A lysine on a helix of the (2Fe-2S) ferredoxin domain-containing protein from Salisediminibacterium sits right against the acid-rich CDR-H3 loop of an antibody Fv, with more positive charges all around it. Structures and binding effects here are all predicted by a model, and none has been measured.

The target: MSSRNIEQLNHHLLVCQGKNCRKAGAKSLYKALNKELDSRGLKKQVQTTKTKCLEQCKDKCVVIDYPEGTWYRKRSADDTEEMIDAILEKHPPEDPSLVSHVLNDDGFKKKKKKR

The starting Fv: VH: QVQLKQSGAELVRPGASVKLSCKASGYTFTDADMNWLKKRPGQGLEWIARIETDDDQIYYNENFKDKATLTAEKSSSNVYMQLSSLTSEDSAVYFCARTYFDEDSDDDDAMDVWGTGTTVTVSS VL: DIVMTQSQKFMSTSGGDRVSITCKTSQNKVFDIAWFQQKPGQSPKLLIYSNSKRHTGVSDRFTGSGSGTEFIFTISYAQSEDLADYFCHQNIYRPQTFGAGTKLELK

Here is the predicted structure of the unmutated complex.
Amino acid sequence: MSSRNIEQLNHHLLVCQGKNCRKAGAKSLYKALNKELDSRGLKKQVQTTKTKCLEQCKDKCVVIDYPEGTWYRKRSADDTEEMIDAILEKHPPEDPSLVSHVLNDDGFKKKKKKR
Amino acid sequence: QVQLKQSGAELVRPGASVKLSCKASGYTFTDADMNWLKKRPGQGLEWIARIETDDDQIYYNENFKDKATLTAEKSSSNVYMQLSSLTSEDSAVYFCARTYFDEDSDDDDAMDVWGTGTTVTVSS
Amino acid sequence: DIVMTQSQKFMSTSGGDRVSITCKTSQNKVFDIAWFQQKPGQSPKLLIYSNSKRHTGVSDRFTGSGSGTEFIFTISYAQSEDLADYFCHQNIYRPQTFGAGTKLELK
Repeated sequence: MSSRNIEQLNHHLLVCQGKNCRKAGAKSLYKALNKELDSRGLKKQVQTTKTKCLEQCKDKCVVIDYPEGTWYRKRSADDTEEMIDAILEKHPPEDPSLVSHVLNDDGFKKKKKKR
Repeated sequence: QVQLKQSGAELVRPGASVKLSCKASGYTFTDADMNWLKKRPGQGLEWIARIETDDDQIYYNENFKDKATLTAEKSSSNVYMQLSSLTSEDSAVYFCARTYFDEDSDDDDAMDVWGTGTTVTVSS
Repeated sequence: DIVMTQSQKFMSTSGGDRVSITCKTSQNKVFDIAWFQQKPGQSPKLLIYSNSKRHTGVSDRFTGSGSGTEFIFTISYAQSEDLADYFCHQNIYRPQTFGAGTKLELK
């Protein structure tokens, strides 16, 4: 039995595996995320964790990136490469159709369209 | 027991529209999603779209988004696909197929039951 | 789009032999595929899903294997009822895509 070296960890991704998300492709999304992280050699730097329902069914499928606190919405296996790129660059997409909320000093706030 | 019955063959003129139906029986209609697929002779199957029968969310193949429109009627356990602006390239056999959701498994869902197919012939 | 390539369009069997059908994917990111059988005038039938899992009621003569970009469907003892088209399928990335099929024929 081995433990993860937490000091190497840069990101912790929570991947919703609630029933509605799994019906919408979250099973494949979780597997695709892990396969891509493995192919990039990032399994030690980025942890993925399955969650139960995150009660955001309108946004199925949901992935949350910590410590940034970015709530990605409507993610599928197709979005894996783009999402990992965004996570590694620490620049969440500006489009609120891709990100529902971000964490700032005041808590989790809705992502708003740029003018 | 689980069955998908498709509507009969269609002979249509270019430029017309046609609406195909797929009636589900032997299971709870909202427990599985429905796919539509196109098969032309000498070619592989093409996935057209999938409709989630519980909330009517639709995922289209980009190549068919201006060609096909899916709807579902829960009260009759029917899924419909309308094909518009028909050309000879739309002549094909069209299948519906359900995607079974296995909530006890992490495996990908599979199209485990297929309809009988509907032949559409677009006359020149 | 993920291209699923079945390089052999036809395969022949004398009956009782082992038949293997290959499906190659265009990108090394497809990790699960399904295999379907279609006989003339019939609907496709699911045989294998998740690479190697047999659908309920499917004979254990049918097996699936492979990884990376190459997946293999095997019939251990081909019988006359196995004469059909066989297609591979991926449902991970949109659009879902199929191989063009391999027709198993009697020699």

Each chain is numbered sequentially. Antibody residues are marked heavy-chain or light-chain, and all others belong to the target. That lysine is K27, and the basic face around it includes K19, R22, K23 and K31. Each variant is made from the best design so far, the parent, and compared with it.

The first variant is light-chain Y93->D, replacing a CDR-L3 tyrosine that rests against A77 and D78. Association is predicted to be strongly disfavored relative to the parent. The model finds no reliable way to seat this variant. Losing the ring and putting a negative charge beside D78 probably both hurt, and the starting design remains the parent.

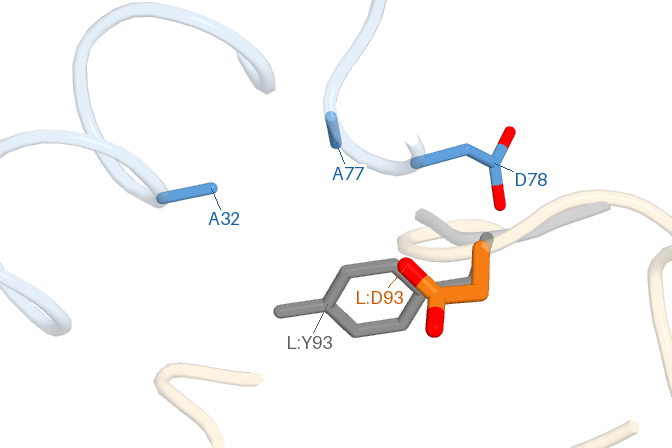
Light-chain Y93->D, laid onto the parent's pose near A32, A77 and D78, with the old side chain gray, the new one orange and the target blue. Each close-up shows one of several predicted models, with close polar atoms joined by dashes; the text follows the consensus of the predictions, so the two can differ.

Next come heavy-chain T30->D, E52->L, E103->D and D108->Y. In the parent's heavy chain, T30 grazes K23, E52 pairs with K60, E103 pairs with K19 and hydrogen-bonds through its backbone to R22, and D108 engages S28 and K31. Once these are in the sequence, predicted affinity is higher, and this becomes the parent.

Heavy-chain D30 now makes a backbone hydrogen bond to K23, heavy-chain L52 leans on that same lysine, heavy-chain D103 touches K19 and pairs with R22, and heavy-chain Y108 only brushes K31. Heavy-chain D31 picks up the salt bridge to K19, and heavy-chain R50 bonds to the backbone of K23. A closer fit around K23 may explain the gain, though no one substitution can claim it.

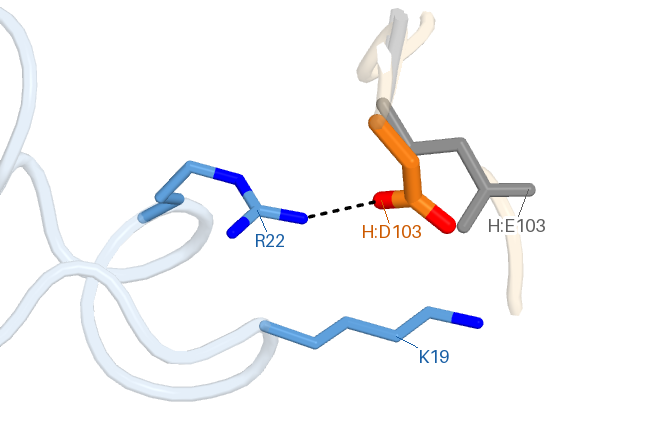
Heavy-chain E103->D with target K19 and R22.

Heavy-chain D102->A trims a CDR-H3 residue whose backbone hydrogen-bonds to K27. The substitution is likely beneficial for binding and is carried forward. The bond survives, since it never needed the side chain. Removing a carboxylate with no salt bridge of its own may ease repulsion within this very acidic loop.

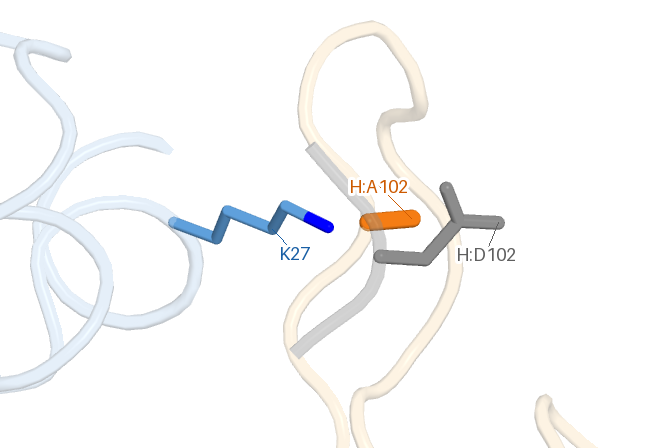
Heavy-chain D102->A with target K27.

The next variant combines heavy-chain F101->S, D103->G and D109->I with light-chain I92->D. In the same order, the old residues lie against R22 and K23, graze R22, pair with K27, and rest on S28. It is predicted to be a much weaker binder than the parent, and is dropped.

Heavy-chain G103 and light-chain D92 form hydrogen bonds to R22 and S28, respectively, but heavy-chain S101 hardly reaches K23 and heavy-chain I109 has no lasting contact. The new bonds apparently cannot make up for an aromatic ring, a salt bridge and other contacts lost nearby.

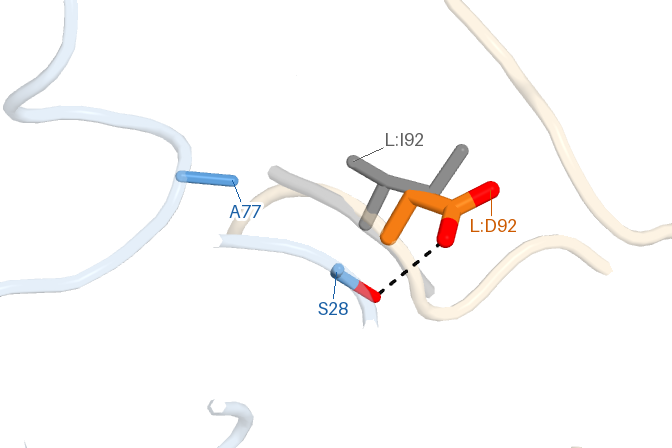
Light-chain I92->D with target S28 and A77.

Heavy-chain D109->F, on its own, replaces the aspartate that lies along K27 and pairs with its charge. This Fv should bind less avidly than the parent, so the aspartate stays. The ring only skims K27, and light-chain K29 and I92 lose their contacts with E81 and S28. K27 seems better served by a countercharge here than by a hydrophobic surface.

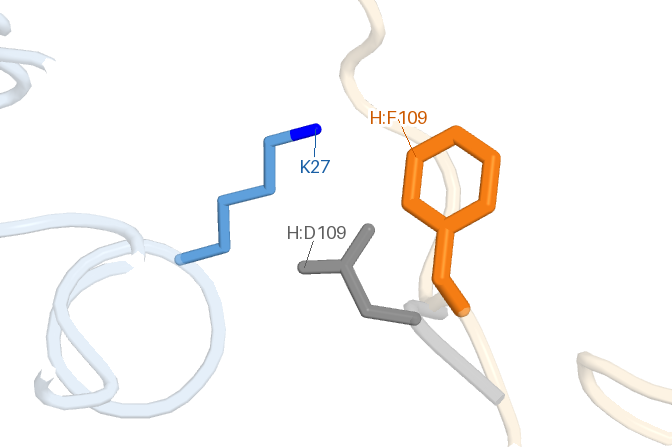
Heavy-chain D109->F with target K27.

Heavy-chain D31->E, heavy-chain D106->I and light-chain D32->T alter the salt-bridge partners of K19, K50 and K31, respectively; heavy-chain D106 also bonds to K31 through its backbone. Per the model, binding moves sharply downward, and the parent stands. The glutamate still reaches K19, but neither the isoleucine nor the threonine holds on to the target. Leaving K50 and K31 without these acids is the likeliest cause.

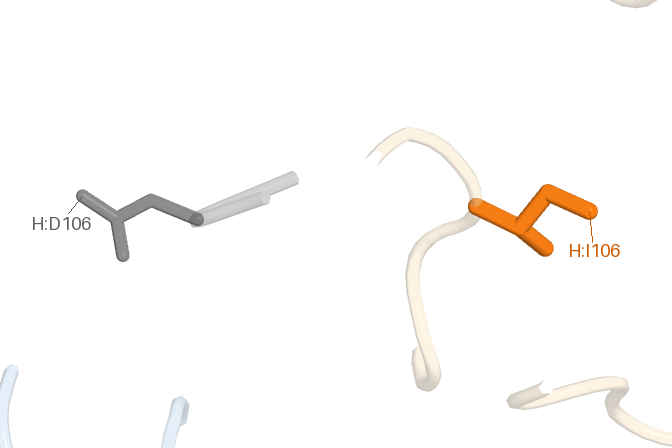
Heavy-chain D106->I, with the parent laid onto the variant's pose and no target residue near enough to draw.

Heavy-chain D54->E and Y108->F arrive with light-chain F31->Y. The aspartate pairs with K23, the tyrosine brushes K31, and the CDR-L1 phenylalanine sits against S28, K31 and A32. For the Fv carrying all three, predicted association is heavily disfavored, and none is kept. No dependable pose emerges, so contacts cannot say why. Even an added methylene or a hydroxyl gained or lost may matter in a close fit.

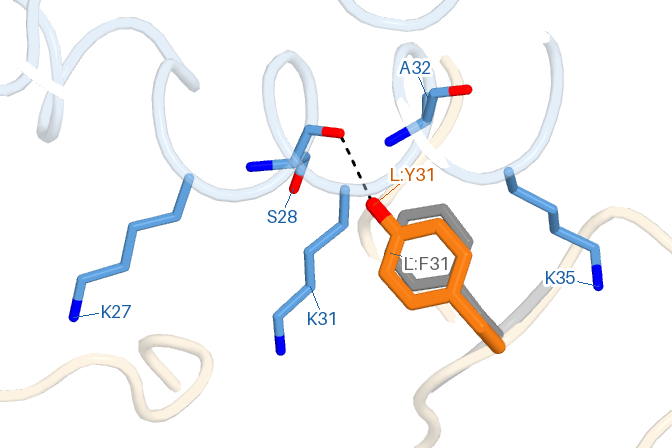
Light-chain F31->Y with target K27, S28, K31, A32 and K35.

Then come heavy-chain D55->E and D106->H with light-chain Y93->W and R94->Q. The aspartates pair with K60 and K50, respectively, the tyrosine covers A77 and D78, and the arginine now bonds to S76 and pairs with D78. With these in place, affinity is expected to be far lower, and the parent is unchanged.

Light-chain W93 extends the packing to A32, and light-chain Q94 keeps a backbone bond to D78. However, heavy-chain E55 lets go of K60, and heavy-chain H106 gives up K50 and K31 for a backbone bond to K27. The lost salt bridges plausibly outweigh the extra packing.

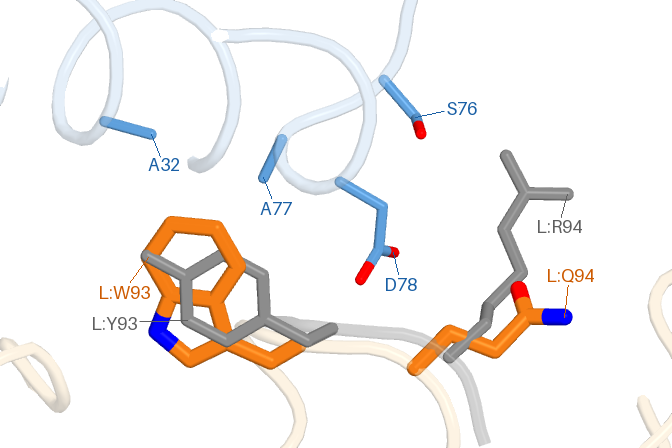
Light-chain Y93->W and R94->Q with target A32, S76, A77 and D78.

Light-chain D32->R reverses the charge of the CDR-L1 residue paired with K31. It is likely detrimental to binding and is set aside. The arginine finds a hydrogen bond to S28, but the salt bridge is gone and CDR-H3 loses contacts with R22 and K27. A positive charge facing K31 probably unsettles the neighboring loop too.

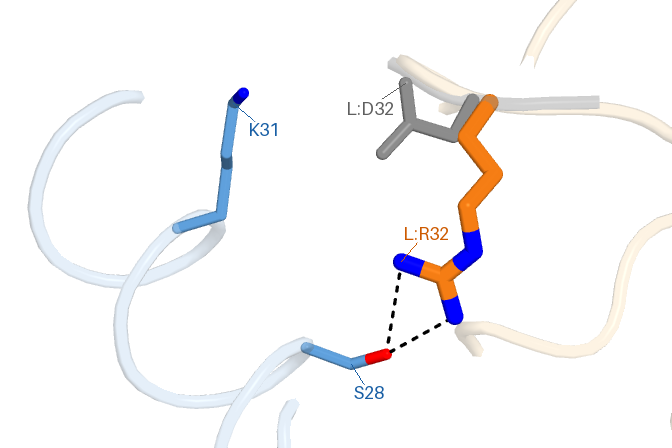
Light-chain D32->R with target S28 and K31.

Heavy-chain D54->L joins light-chain F31->N and Y93->T, replacing the acid paired with K23, the ring against S28, K31 and A32, and the ring over A77 and D78. The result is modelled as a far weaker binder, and is not kept. It has no trustworthy pose. Giving up a salt bridge and both aromatic contacts at once may be too much, though the blame cannot be divided.

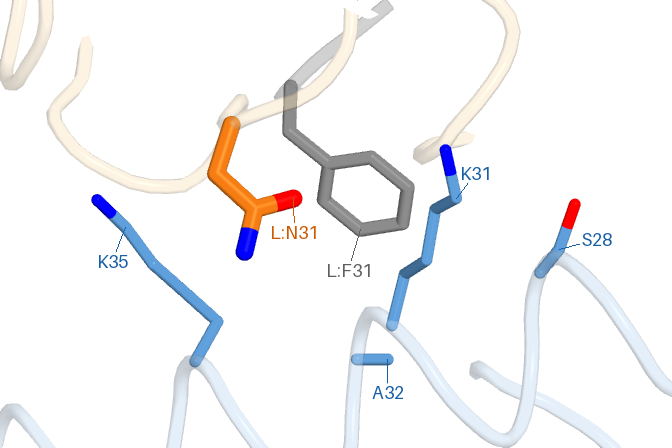
Light-chain F31->N with target S28, K31, A32 and K35.

Heavy-chain Y108->V comes with light-chain D32->E and R94->S. The tyrosine brushes K31, the aspartate pairs with it, and the arginine engages S76 and D78. This variant should bind more avidly than the parent, and takes its place.

Light-chain E32 keeps the salt bridge and also lies along K31, while heavy-chain V108 touches S28 and K31 only lightly. Light-chain S94 retains just the backbone bond to D78, and heavy-chain L52 gains contact with K60. The longer acid may fit K31 better, and shedding an arginine may suit so basic a target, but neither effect is isolated.

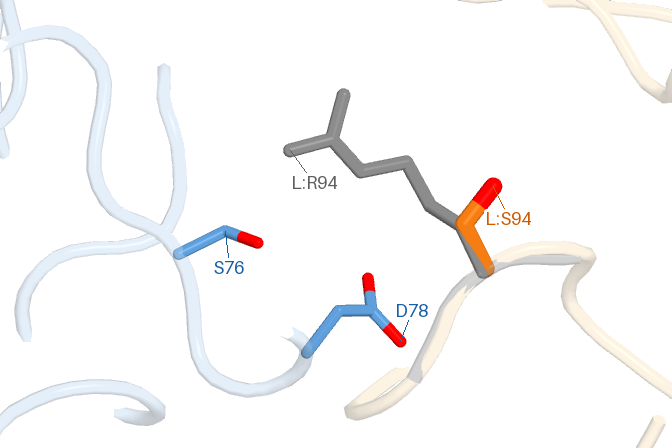
Light-chain R94->S with target S76 and D78.

The next set is heavy-chain A102->E, D107->Q and D109->W with light-chain K29->Q. In the parent's heavy chain, A102 makes backbone bonds to R22 and K27, D107 makes one to K27, and D109 pairs with K27; light-chain K29 grazes K35. Computed binding falls steeply, so the parent stays.

Heavy-chain E102 and Q107 bond to R22 but not K27, and heavy-chain W109 offers K27 only packing. Light-chain Q29 still grazes K35, and light-chain V30 gains contact with K31, A32 and K35. Stripping K27 of these polar partners is one plausible cost.

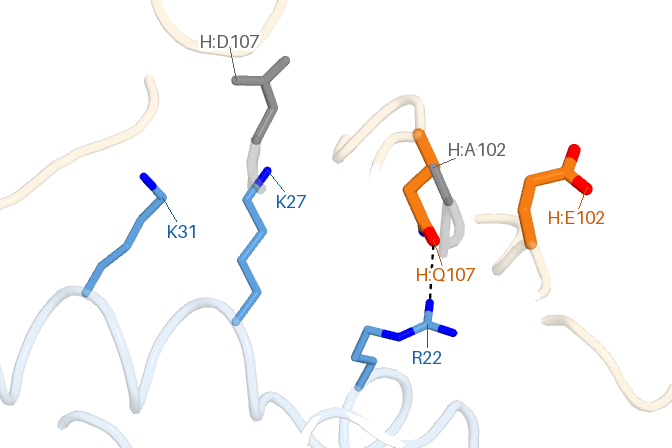
Heavy-chain A102->E and D107->Q with target R22, K27 and K31.

Light-chain K29->Q then appears alone, changing only that lysine at the edge of K35. Its association with the target is predicted to be strongly disfavored, and the lysine is retained. The glutamine brushes K35 and E81, and heavy-chain L52 slips off K60, which hardly explains so large a drop. The lysine pairs with E81 in earlier parents, so its charge may still matter. This substitution could also account for much of the previous variant's loss.

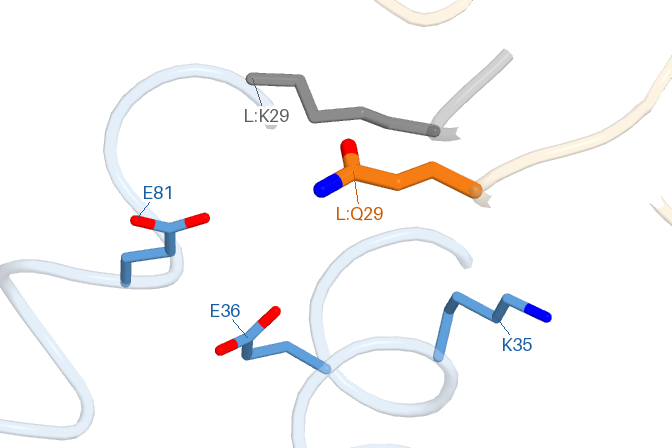
Light-chain K29->Q with target K35, E36 and E81.

Light-chain S94->T adds a methyl group to the residue whose backbone bonds to D78. Predicted affinity is essentially unchanged, and the serine stays. Threonine keeps that bond and also reaches D78 with its side chain, while light-chain Y93 loses its contact there. The two effects may simply cancel.

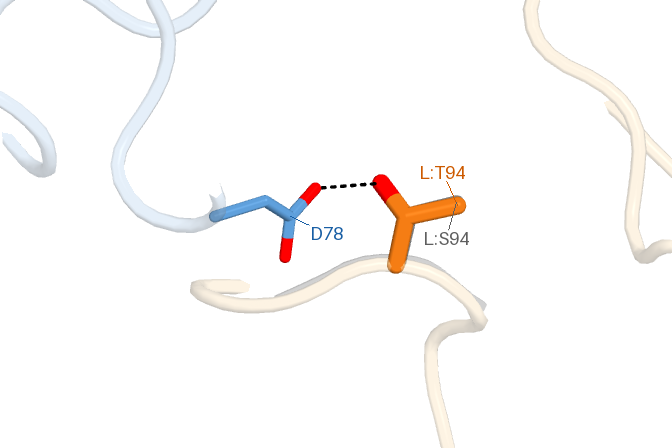
Light-chain S94->T with target D78.

The best design overall carries heavy-chain T30->D, E52->L, D102->A, E103->D and D108->V with light-chain D32->E and R94->S. It is predicted to bind far better than the start, with a confidently modelled interface.

Its sequence: VH: QVQLKQSGAELVRPGASVKLSCKASGYTFDDADMNWLKKRPGQGLEWIARILTDDDQIYYNENFKDKATLTAEKSSSNVYMQLSSLTSEDSAVYFCARTYFADDSDDVDAMDVWGTGTTVTVSS VL: DIVMTQSQKFMSTSGGDRVSITCKTSQNKVFEIAWFQQKPGQSPKLLIYSNSKRHTGVSDRFTGSGSGTEFIFTISYAQSEDLADYFCHQNIYSPQTFGAGTKLELK

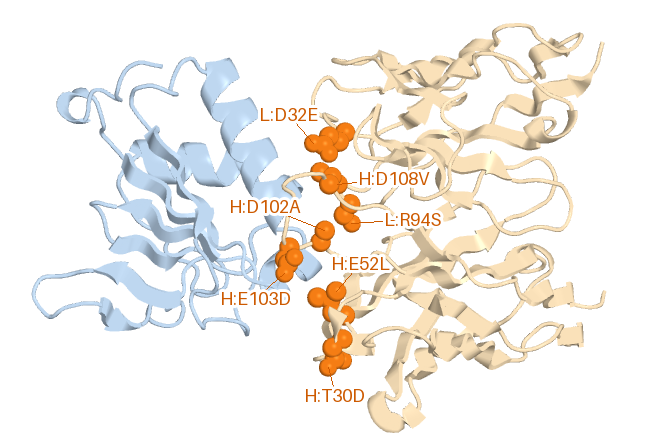
The whole final complex, with the target pale blue, the Fv pale orange and side chains that differ from the start as orange spheres.

Against this target, the predictions favor acids placed to meet particular lysines: heavy-chain D109 for K27 and light-chain E32 for K31, along with heavy-chain D31, D54, D55 and D106 for K19, K23, K60 and K50. The first two positions have support from single substitutions, while the rest are inferred from contacts and combined changes. Where the backbone does the bonding, as at heavy-chain 102 and light-chain 94, a small neutral side chain is enough.

Among these charges, the favored design places hydrophobic side chains: heavy-chain L52 and F101 around K23, light-chain F31 and I92 near S28, and light-chain Y93 over A77 and D78. The predictions argue against an acid at light-chain 93, a positive charge at light-chain 32, and trading the salt bridge to K27 for hydrophobic bulk. They also favor keeping light-chain K29, however slight its contacts look.